# A helical minibinder on a FAS1 domain

The binder covers a mostly helical surface on a FAS1 domain-containing protein from Burkholderiales, where hydrophobic side chains lie among lysines and glutamates. It is 89 residues long and meets this surface with its second and third helices.

Target sequence: MKTHSLPALLFAATLALSAGTANASDLVDTADTSGGFKMFLASVKAAGMTDSLRHQGPFTVFAPSDEAFAKLPEGEVESLMKDKAKLARMLSRHIVPGKLLVAEVKPGPVKTIQGDSIKLTSDNGMITVDGARVTQSDLKADNGVIQVIDKVILP

Starting binder sequence: SFDDLTFDFGNVTEESLERFLEKVKKAKAEGLELGPKFIKLLEELIEMFKEAGDDKERRQDVKNRLVPFILLLEMPLRKAVRRYRRRNQ

Structure prediction before any mutation:
């Protein structure tokens, strides 16, 4: 009988391990699996920060979408392309220690992993980070959370 | 009419960028409207690949560093092609 032939039994037996593996995703894996962060992840790699995002934390990452990267002014693109240290400083403004879920956001300054501050706002559930709007929230990873933003945060 | 105006982001070399630049210049001469600094950015990318020289480690490092900026060319190019097709179709 098909009602008891146990797609559910095989599903359960093939494993919590498979579900556990999916739940064991670091921030880089989570962004990669979500899709639409090709430019952000390539920038992280270009700045030499991939291992930190995989293995350290917990972090909150304000990840610009590929569309957000496309909004970068041409002069800023040129500046970031020619200066790896500037690229790394810009990316560090997107990373905050700790897990900040959007329900827990308090308006005001928050220190980044580089020690400088970015400004969070919250108005009727609309969260901004230095003027960048959070468009998709609380993408959870093992070592942190991703908040998707619609502009790159510039110093 | 710009169907050959594609780029393989998985195989980025100085030579592939130079071939792409020539295709873009031809397309622009044939009426494709690109922003005035698109070609400048592409030329700067090629120049940075040239500065790596023949050292395999330096060439790979430059490739990794420039990937995000090469990806920035894709959306403006696609938009320009779509505008041209709408106007001429």
């Amino acid at each position: 009988m098909k009602t008891h032939s146990l797609p559910a039994l095989l599903f359960a037996a093939t494993l919590a391990l498979s579900a556990g593996t999916a739940n064991a995703s670091d921030l880089v894996d989570t962004a990669d699996t979500s899709g639409g962060f090709k430019m952000f992840l390539a920038s992280v790699k270009a700045a030499g920060m991939t291992d930190s995002l995989r293995h350290q934390g917990p972090f909150t990452v304000f990840a610009p979408s590929d569309e957000a990267f496309a909004k970068l002014p041409e002069g800023e693109v040129e500046s970031l392309m020619k200066d790896k240290a500037k690229l790394a400083r810009m990316l560090s403004r997107h990373i905050v220690p700790g897990k900040l879920l959007v329900a827990e956001v308090k308006p005001g300054p928050v220190k980044t992993i580089q020690g400088d501050s970015i400004k969070l706002t919250s108005d009727n559930g609309m969260i901004t980070v230095d003027g960048a709007r959070v468009t998709q929230s609380d993408l959870k990873a093992d070592n942190g959370v991703i908040q998707v933003i619609d502009k790159v945060i510039l110093p | 009419s710009f169907d050959d105006l594609t780029f393989d982001f998985g195989n980025v070399t100085e030579e592939s960028l130079e071939r792409f630049l020539e295709k873009v210049k031809k397309a622009k001469a044939e009426g494709l409207e690109l922003g005035p600094k698109f070609i400048k950015l592409l030329e700067e990318l090629i120049e940075m690949f040239k500065e790596a020289g023949d050292d395999k480690e330096r060439r790979q490092d430059v490739k990794n560093r420039l990937v995000p900026f090469i990806l920035l060319l894709e959306m403006p190019l696609r938009k320009a092609v779509r505008r041209y097709r709408r106007r001429n179709q």

All structures and outcomes here come from computer prediction, and none has been tested experimentally. Each variant is made from the running best and compared with it.

## Helix 3 and the hydrophobic patch

The binder's Phe69 rests on the target's Leu80, Met81 and Leu87. Would the binder bind better or worse after Phe69 to Trp?

Result: Neither, the prediction is similar, so Phe69 stays. Trp keeps these contacts and adds target Val77, while binder Arg65 leaves target Lys84. There seems to be room for a larger ring, but no net benefit.

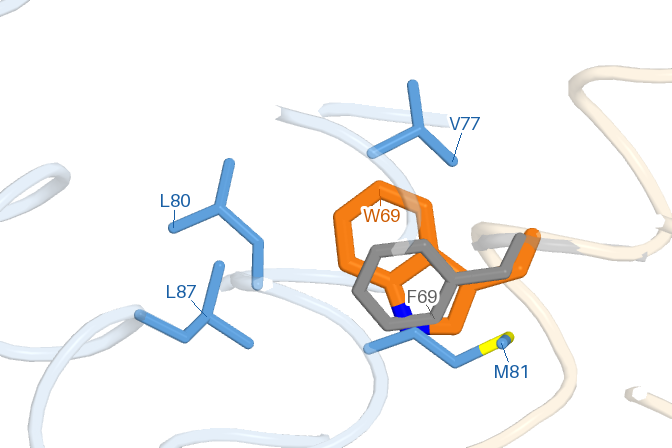
Phe69 to Trp beside target Val77, Leu80, Met81 and Leu87, with the old side chain gray, the new one orange and target residues blue. In every panel, a dashed line is a polar contact in that particular model; the text counts only contacts that most of the models share.

The binder's Leu72 sits against the target's Met39, Phe69 and Val77. What is the expected affinity change for Leu72 to Phe?

Result: A large predicted decrease. No reliable binding pose emerges, perhaps because the rigid ring cannot fit where leucine does.

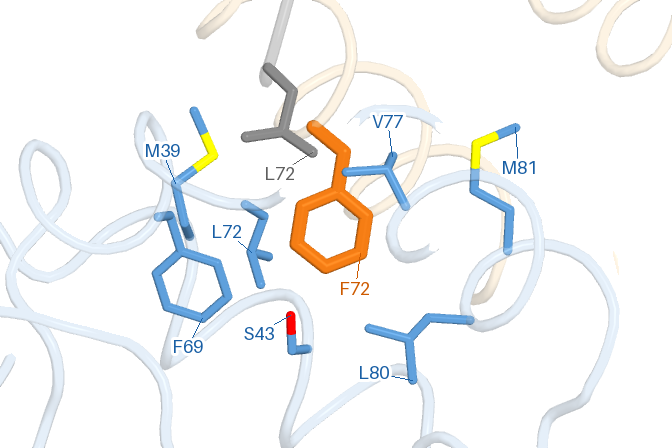
Leu72 to Phe among target Met39, Phe69, Val77 and their neighbors.

The binder's Leu66 touches target Met81. After Leu66 to Arg, how well does it bind?

Result: Probably far less well, and its placement becomes uncertain. A charged group is likely a poor partner for methionine.

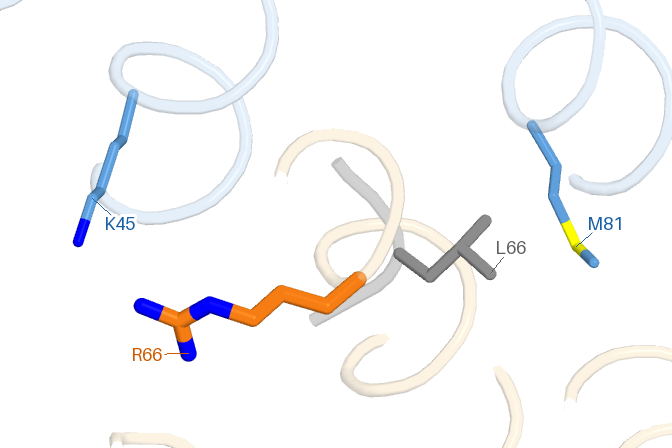
Leu66 to Arg with target Lys45 and Met81.

Is the binder's Leu72 to Ala, at the contact with target Met39, Phe69 and Val77, a gain, a loss or a wash?

Result: A large predicted loss, with no dependable pose. Since larger and smaller replacements both fare badly, this spot appears to need something of leucine's size and shape.

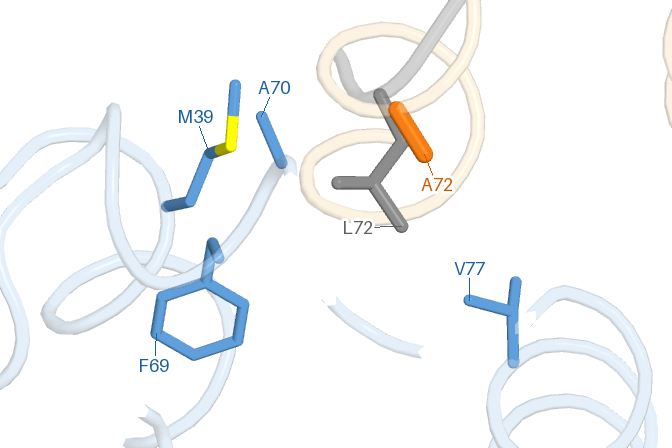
Leu72 to Ala, overlaid on the earlier pose, with target Met39, Phe69, Ala70 and Val77.

The binder's Met75 lies against target Glu67 and Ala70. How does the Met75 to Ala variant compare with the running best?

Result: It falls far short in predicted affinity and cannot be placed reliably. Alanine presumably lacks the reach to cover these residues.

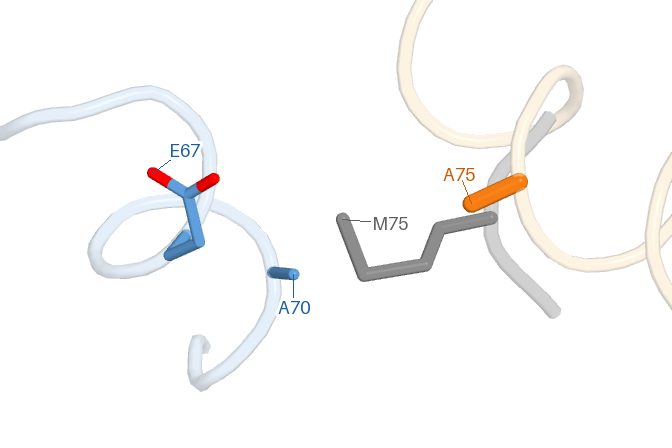
Met75 to Ala with target Glu67 and Ala70.

The binder's Leu71 leans on target Lys38 and Met39. What should Leu71 to Gln do to binding strength?

Result: The prediction is a sharp weakening, with no settled pose. A polar amide probably suits methionine and lysine's carbon stem less well than leucine does.

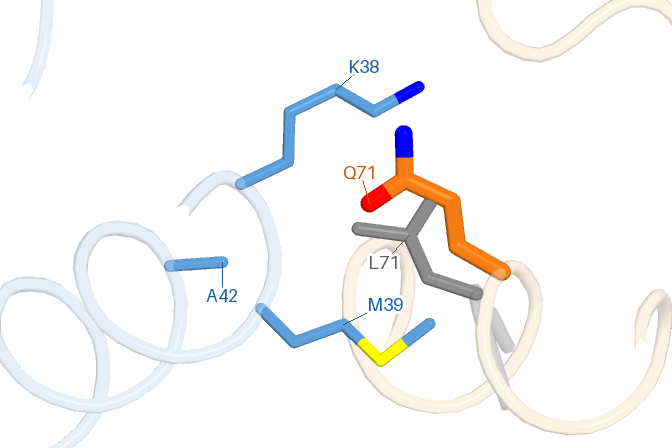
Leu71 to Gln, overlaid on the earlier pose, with target Lys38, Met39 and Ala42.

The binder's Arg65 hydrogen bonds to the backbone of target Met81 and touches Lys84. Would binding be better or worse after Arg65 to Lys?

Result: Far worse, the model predicts, and the pose is uncertain. The charge is unchanged, so arginine's reach and hydrogen bonding geometry may be what matter.

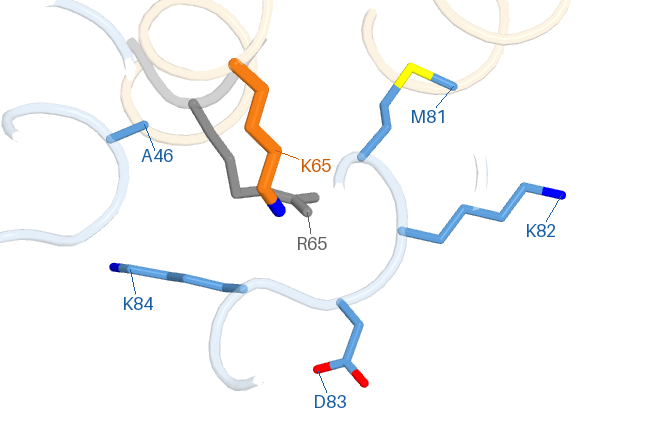
Arg65 to Lys, overlaid on the earlier pose, with target Met81, Lys82, Asp83 and Lys84.

## Where both helices meet the target

The binder's Lys37 touches target Glu74, and its Phe69 covers Leu80, Met81 and Leu87. What affinity change is expected from Lys37 to Tyr together with Phe69 to Val?

Result: A large predicted decrease, without a trustworthy pose. Losing a positive charge near glutamate could hurt, as could shrinking a hydrophobic contact, and the two cannot be separated.

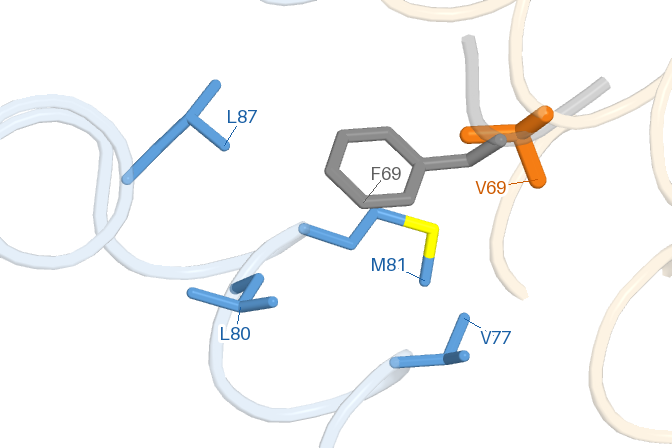
Phe69 to Val, overlaid on the earlier pose, with target Val77, Leu80, Met81 and Leu87.

The binder's Leu41 touches target Val77 and Met81, and its Leu45 also meets Met81. After Leu41 to Phe and Leu45 to Tyr, how well does it bind?

Result: Probably much less well, as no convincing complex is predicted. Either ring, or both, may crowd the interface.

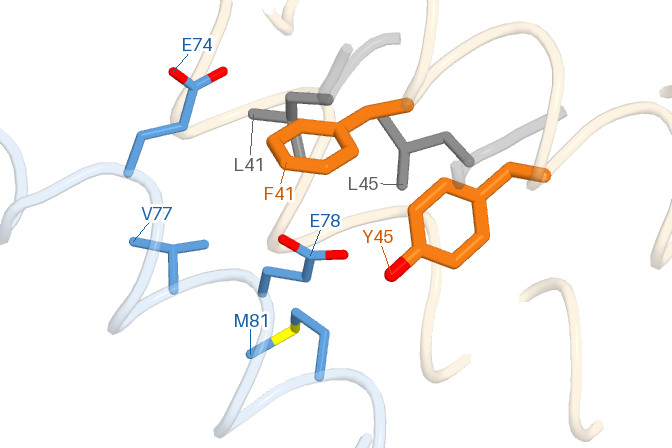
Leu41 to Phe and Leu45 to Tyr with target Glu74, Val77, Glu78 and Met81.

The binder's Pro68, within helix 3, contacts target Ala42, Ser43 and Ala46. Is Pro68 to Ala a gain, a loss or a wash?

Result: A large predicted gain, and this variant becomes the running best. Ala68 touches target Ala42 and Met81. Helix 2 changes its contacts too: Lys37 forms a salt bridge with target Glu78, Phe38 meets target Glu74, Leu41 trades target Val77 for Glu78, and Glu44 moves away from that like-charged glutamate. Alanine restores a backbone hydrogen bond donor that proline lacks, which may let both helices seat better.

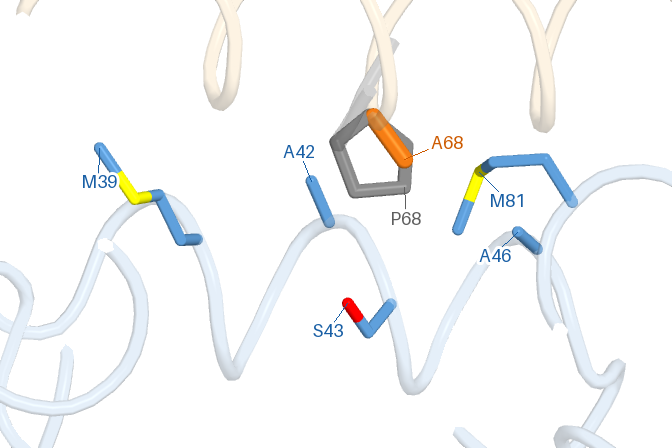
Pro68 to Ala with target Met39, Ala42, Ser43, Ala46 and Met81.

## Positions 38 and 64 on opposite flanks

The binder's Asn64 rests on target Lys45 and Ala46. How does the Asn64 to Asp variant compare with the running best?

Result: Its predicted affinity is far lower. Asp64 gains a salt bridge with Lys45 and loses Ala46, which binder Arg65 now touches. These contacts do not explain the drop, though stripping water from a carboxylate can be costly.

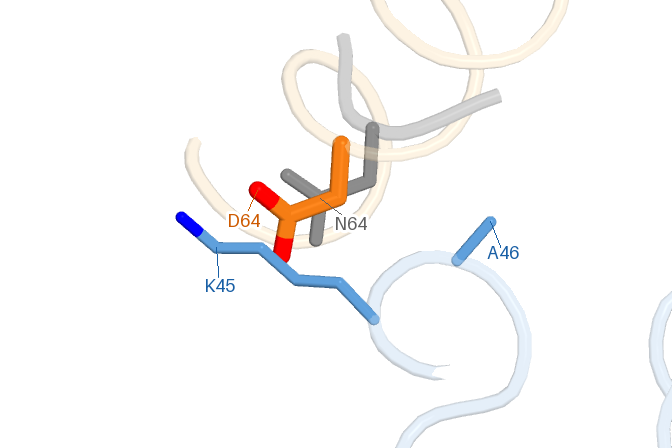
Asn64 to Asp with target Lys45 and Ala46.

The binder's Phe38 contacts target Glu74 and shares a backbone hydrogen bond with it. What should Phe38 to Arg do to binding?

Result: Weaken it, by prediction. Arg38 keeps both interactions but makes no salt bridge, and binder Lys37 loses its own with target Glu78. A ring may support this edge better than a flexible chain.

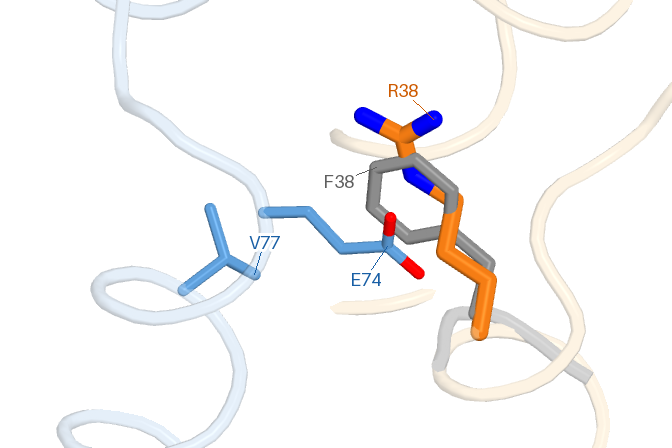
Phe38 to Arg with target Glu74 and Val77.

With binder Phe38 on target Glu74, and Asn64 on target Lys45 and Ala46, would Phe38 to Leu plus Asn64 to Lys bind better or worse?

Result: Much worse in the prediction. Both side chains keep their neighbors, but the backbone hydrogen bond to Glu74 and the binder's Lys37 salt bridge disappear. Lys64 also brings like charge toward Lys45, so either mutation could be responsible.

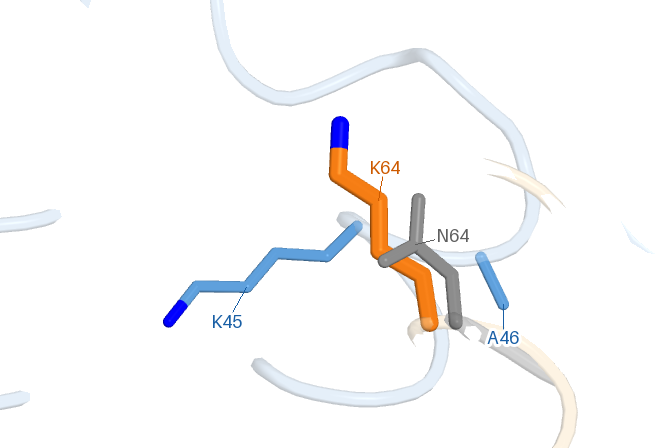
Asn64 to Lys with target Lys45 and Ala46.

The binder's Phe38 lies on target Glu74, while its Gln60 has no lasting target contact. What affinity change is expected from Phe38 to Trp with Gln60 to Glu?

Result: A predicted increase, and both mutations join the running best. Trp38 keeps the Glu74 interactions and reaches target Val77, while Glu60 still has no regular partner. The broader ring is a plausible cause, but neither mutation is tested alone.

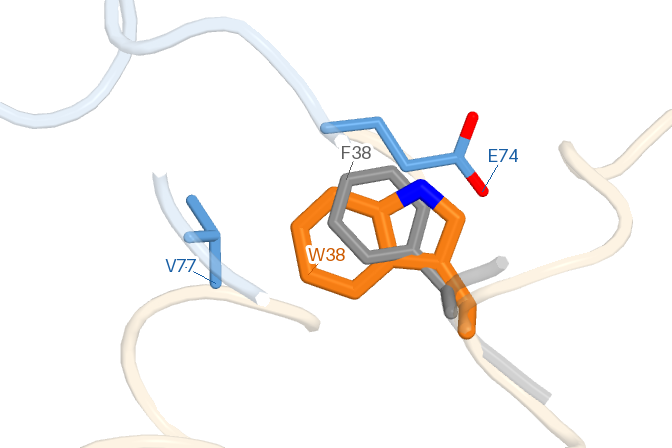
Phe38 to Trp with target Glu74 and Val77.

## The rim of the interface

The binder's Glu44 now forms a salt bridge with target Lys82, and its Leu45 only grazes Met81. After Glu44 to Asp and Leu45 to Arg, how well does it bind?

Result: Probably far less well, with no clear pose predicted. The shorter acid may miss Lys82, or arginine may disturb hydrophobic packing.

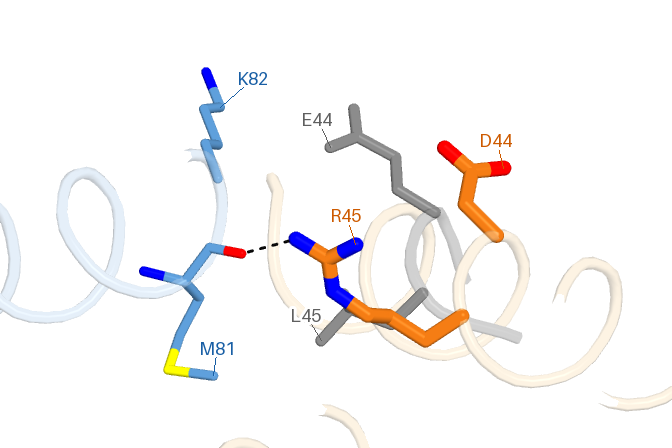
Glu44 to Asp and Leu45 to Arg with target Met81 and Lys82.

Is the binder's Glu44 to Arg, at that salt bridge with target Lys82, a gain, a loss or a wash?

Result: A predicted loss. Arg44 finds no stable partner, and binder Leu41 also leaves Lys82. New contacts from binder Arg65 to target Met81 and binder Leu72 to target Val77 apparently cannot offset the lost charge pairing.

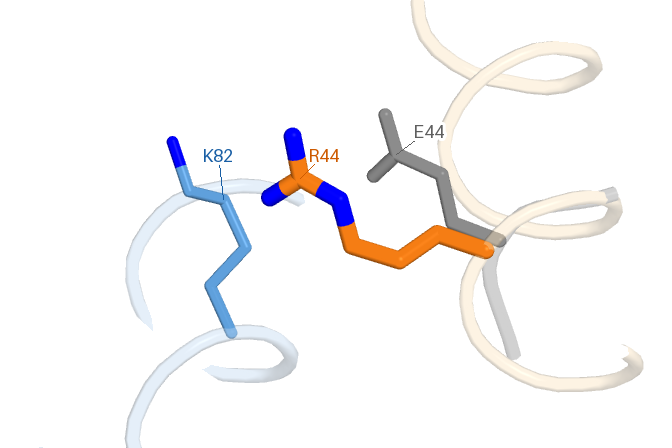
Glu44 to Arg with target Lys82.

The binder's Leu45 brushes target Met81. How does the Leu45 to Ala variant compare with the running best?

Result: It trails far behind in predicted affinity. Ala45 does touch Met81, and binder Arg65 and Met75 gain contacts, but Trp38 loses its backbone hydrogen bond and Leu41 leaves target Met81 and Lys82. Leu45 may matter chiefly by holding helix 2 in position.

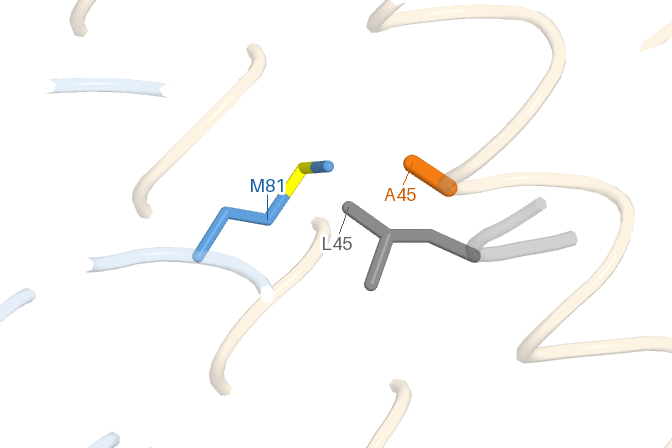
Leu45 to Ala with target Met81.

The binder's Pro76, in helix 3, makes no consistent target contact. What should Pro76 to His do to binding?

Result: Strengthen it, by prediction, and the mutation is kept. His76 hydrogen bonds to the backbone of target Ala70, while binder Leu72 gains target Val77 and Met75 gains target Asp66. Binder Lys37 and Trp38 lose backbone hydrogen bonds to target Glu74, and Leu41 leaves target Met81. The new bond, and perhaps a more regular helix, seem to outweigh those losses.

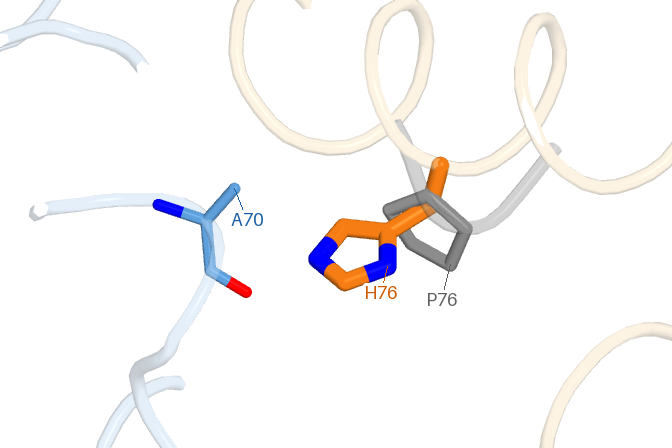
Pro76 to His with target Ala70.

## The interface as a whole

The best design carries Phe38 to Trp, Gln60 to Glu, Pro68 to Ala and Pro76 to His. It is predicted to bind far better than the start, with a confidently modelled interface.

Final binder sequence: SFDDLTFDFGNVTEESLERFLEKVKKAKAEGLELGPKWIKLLEELIEMFKEAGDDKERREDVKNRLVAFILLLEMHLRKAVRRYRRRNQ

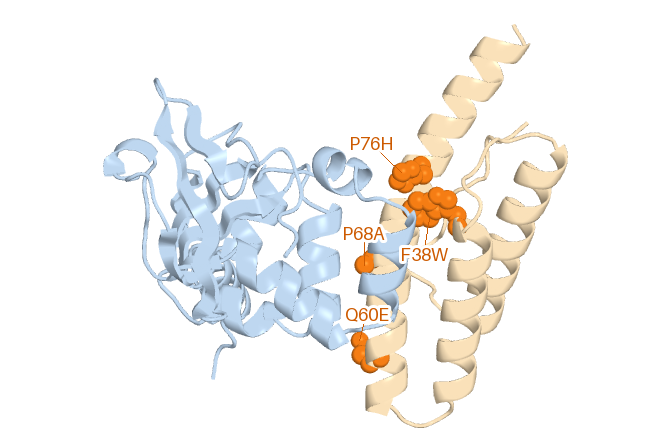
The final complex, with the target pale blue, the binder pale orange and side chains that differ from the start as orange spheres.

The predictions favor a closely fitted hydrophobic center over the target's Met39, Ala42, Phe69, Val77 and Met81. On the binder, that means alanine at 68, an aromatic ring at 69 and leucine at 72, supported by Leu45, Leu66, Leu71 and Met75. Binder position 38 appears to prefer a broad ring against target Glu74 and Val77.

Around this center, they favor binder Arg65 and His76 bonding to the target's backbone, an acid at 44 facing target Lys82, and neutral Asn64 beside target Lys45. Binder Lys37 and Asp61 also pair with target Glu78 and Lys84, though neither is tested alone.

The predictions argue against proline at binder positions 68 and 76, resizing Leu72, trimming Leu45 or Met75, and polar replacements for Leu66 or Leu71. They also caution against assuming that a lysine can stand in for arginine, or that an extra salt bridge will help.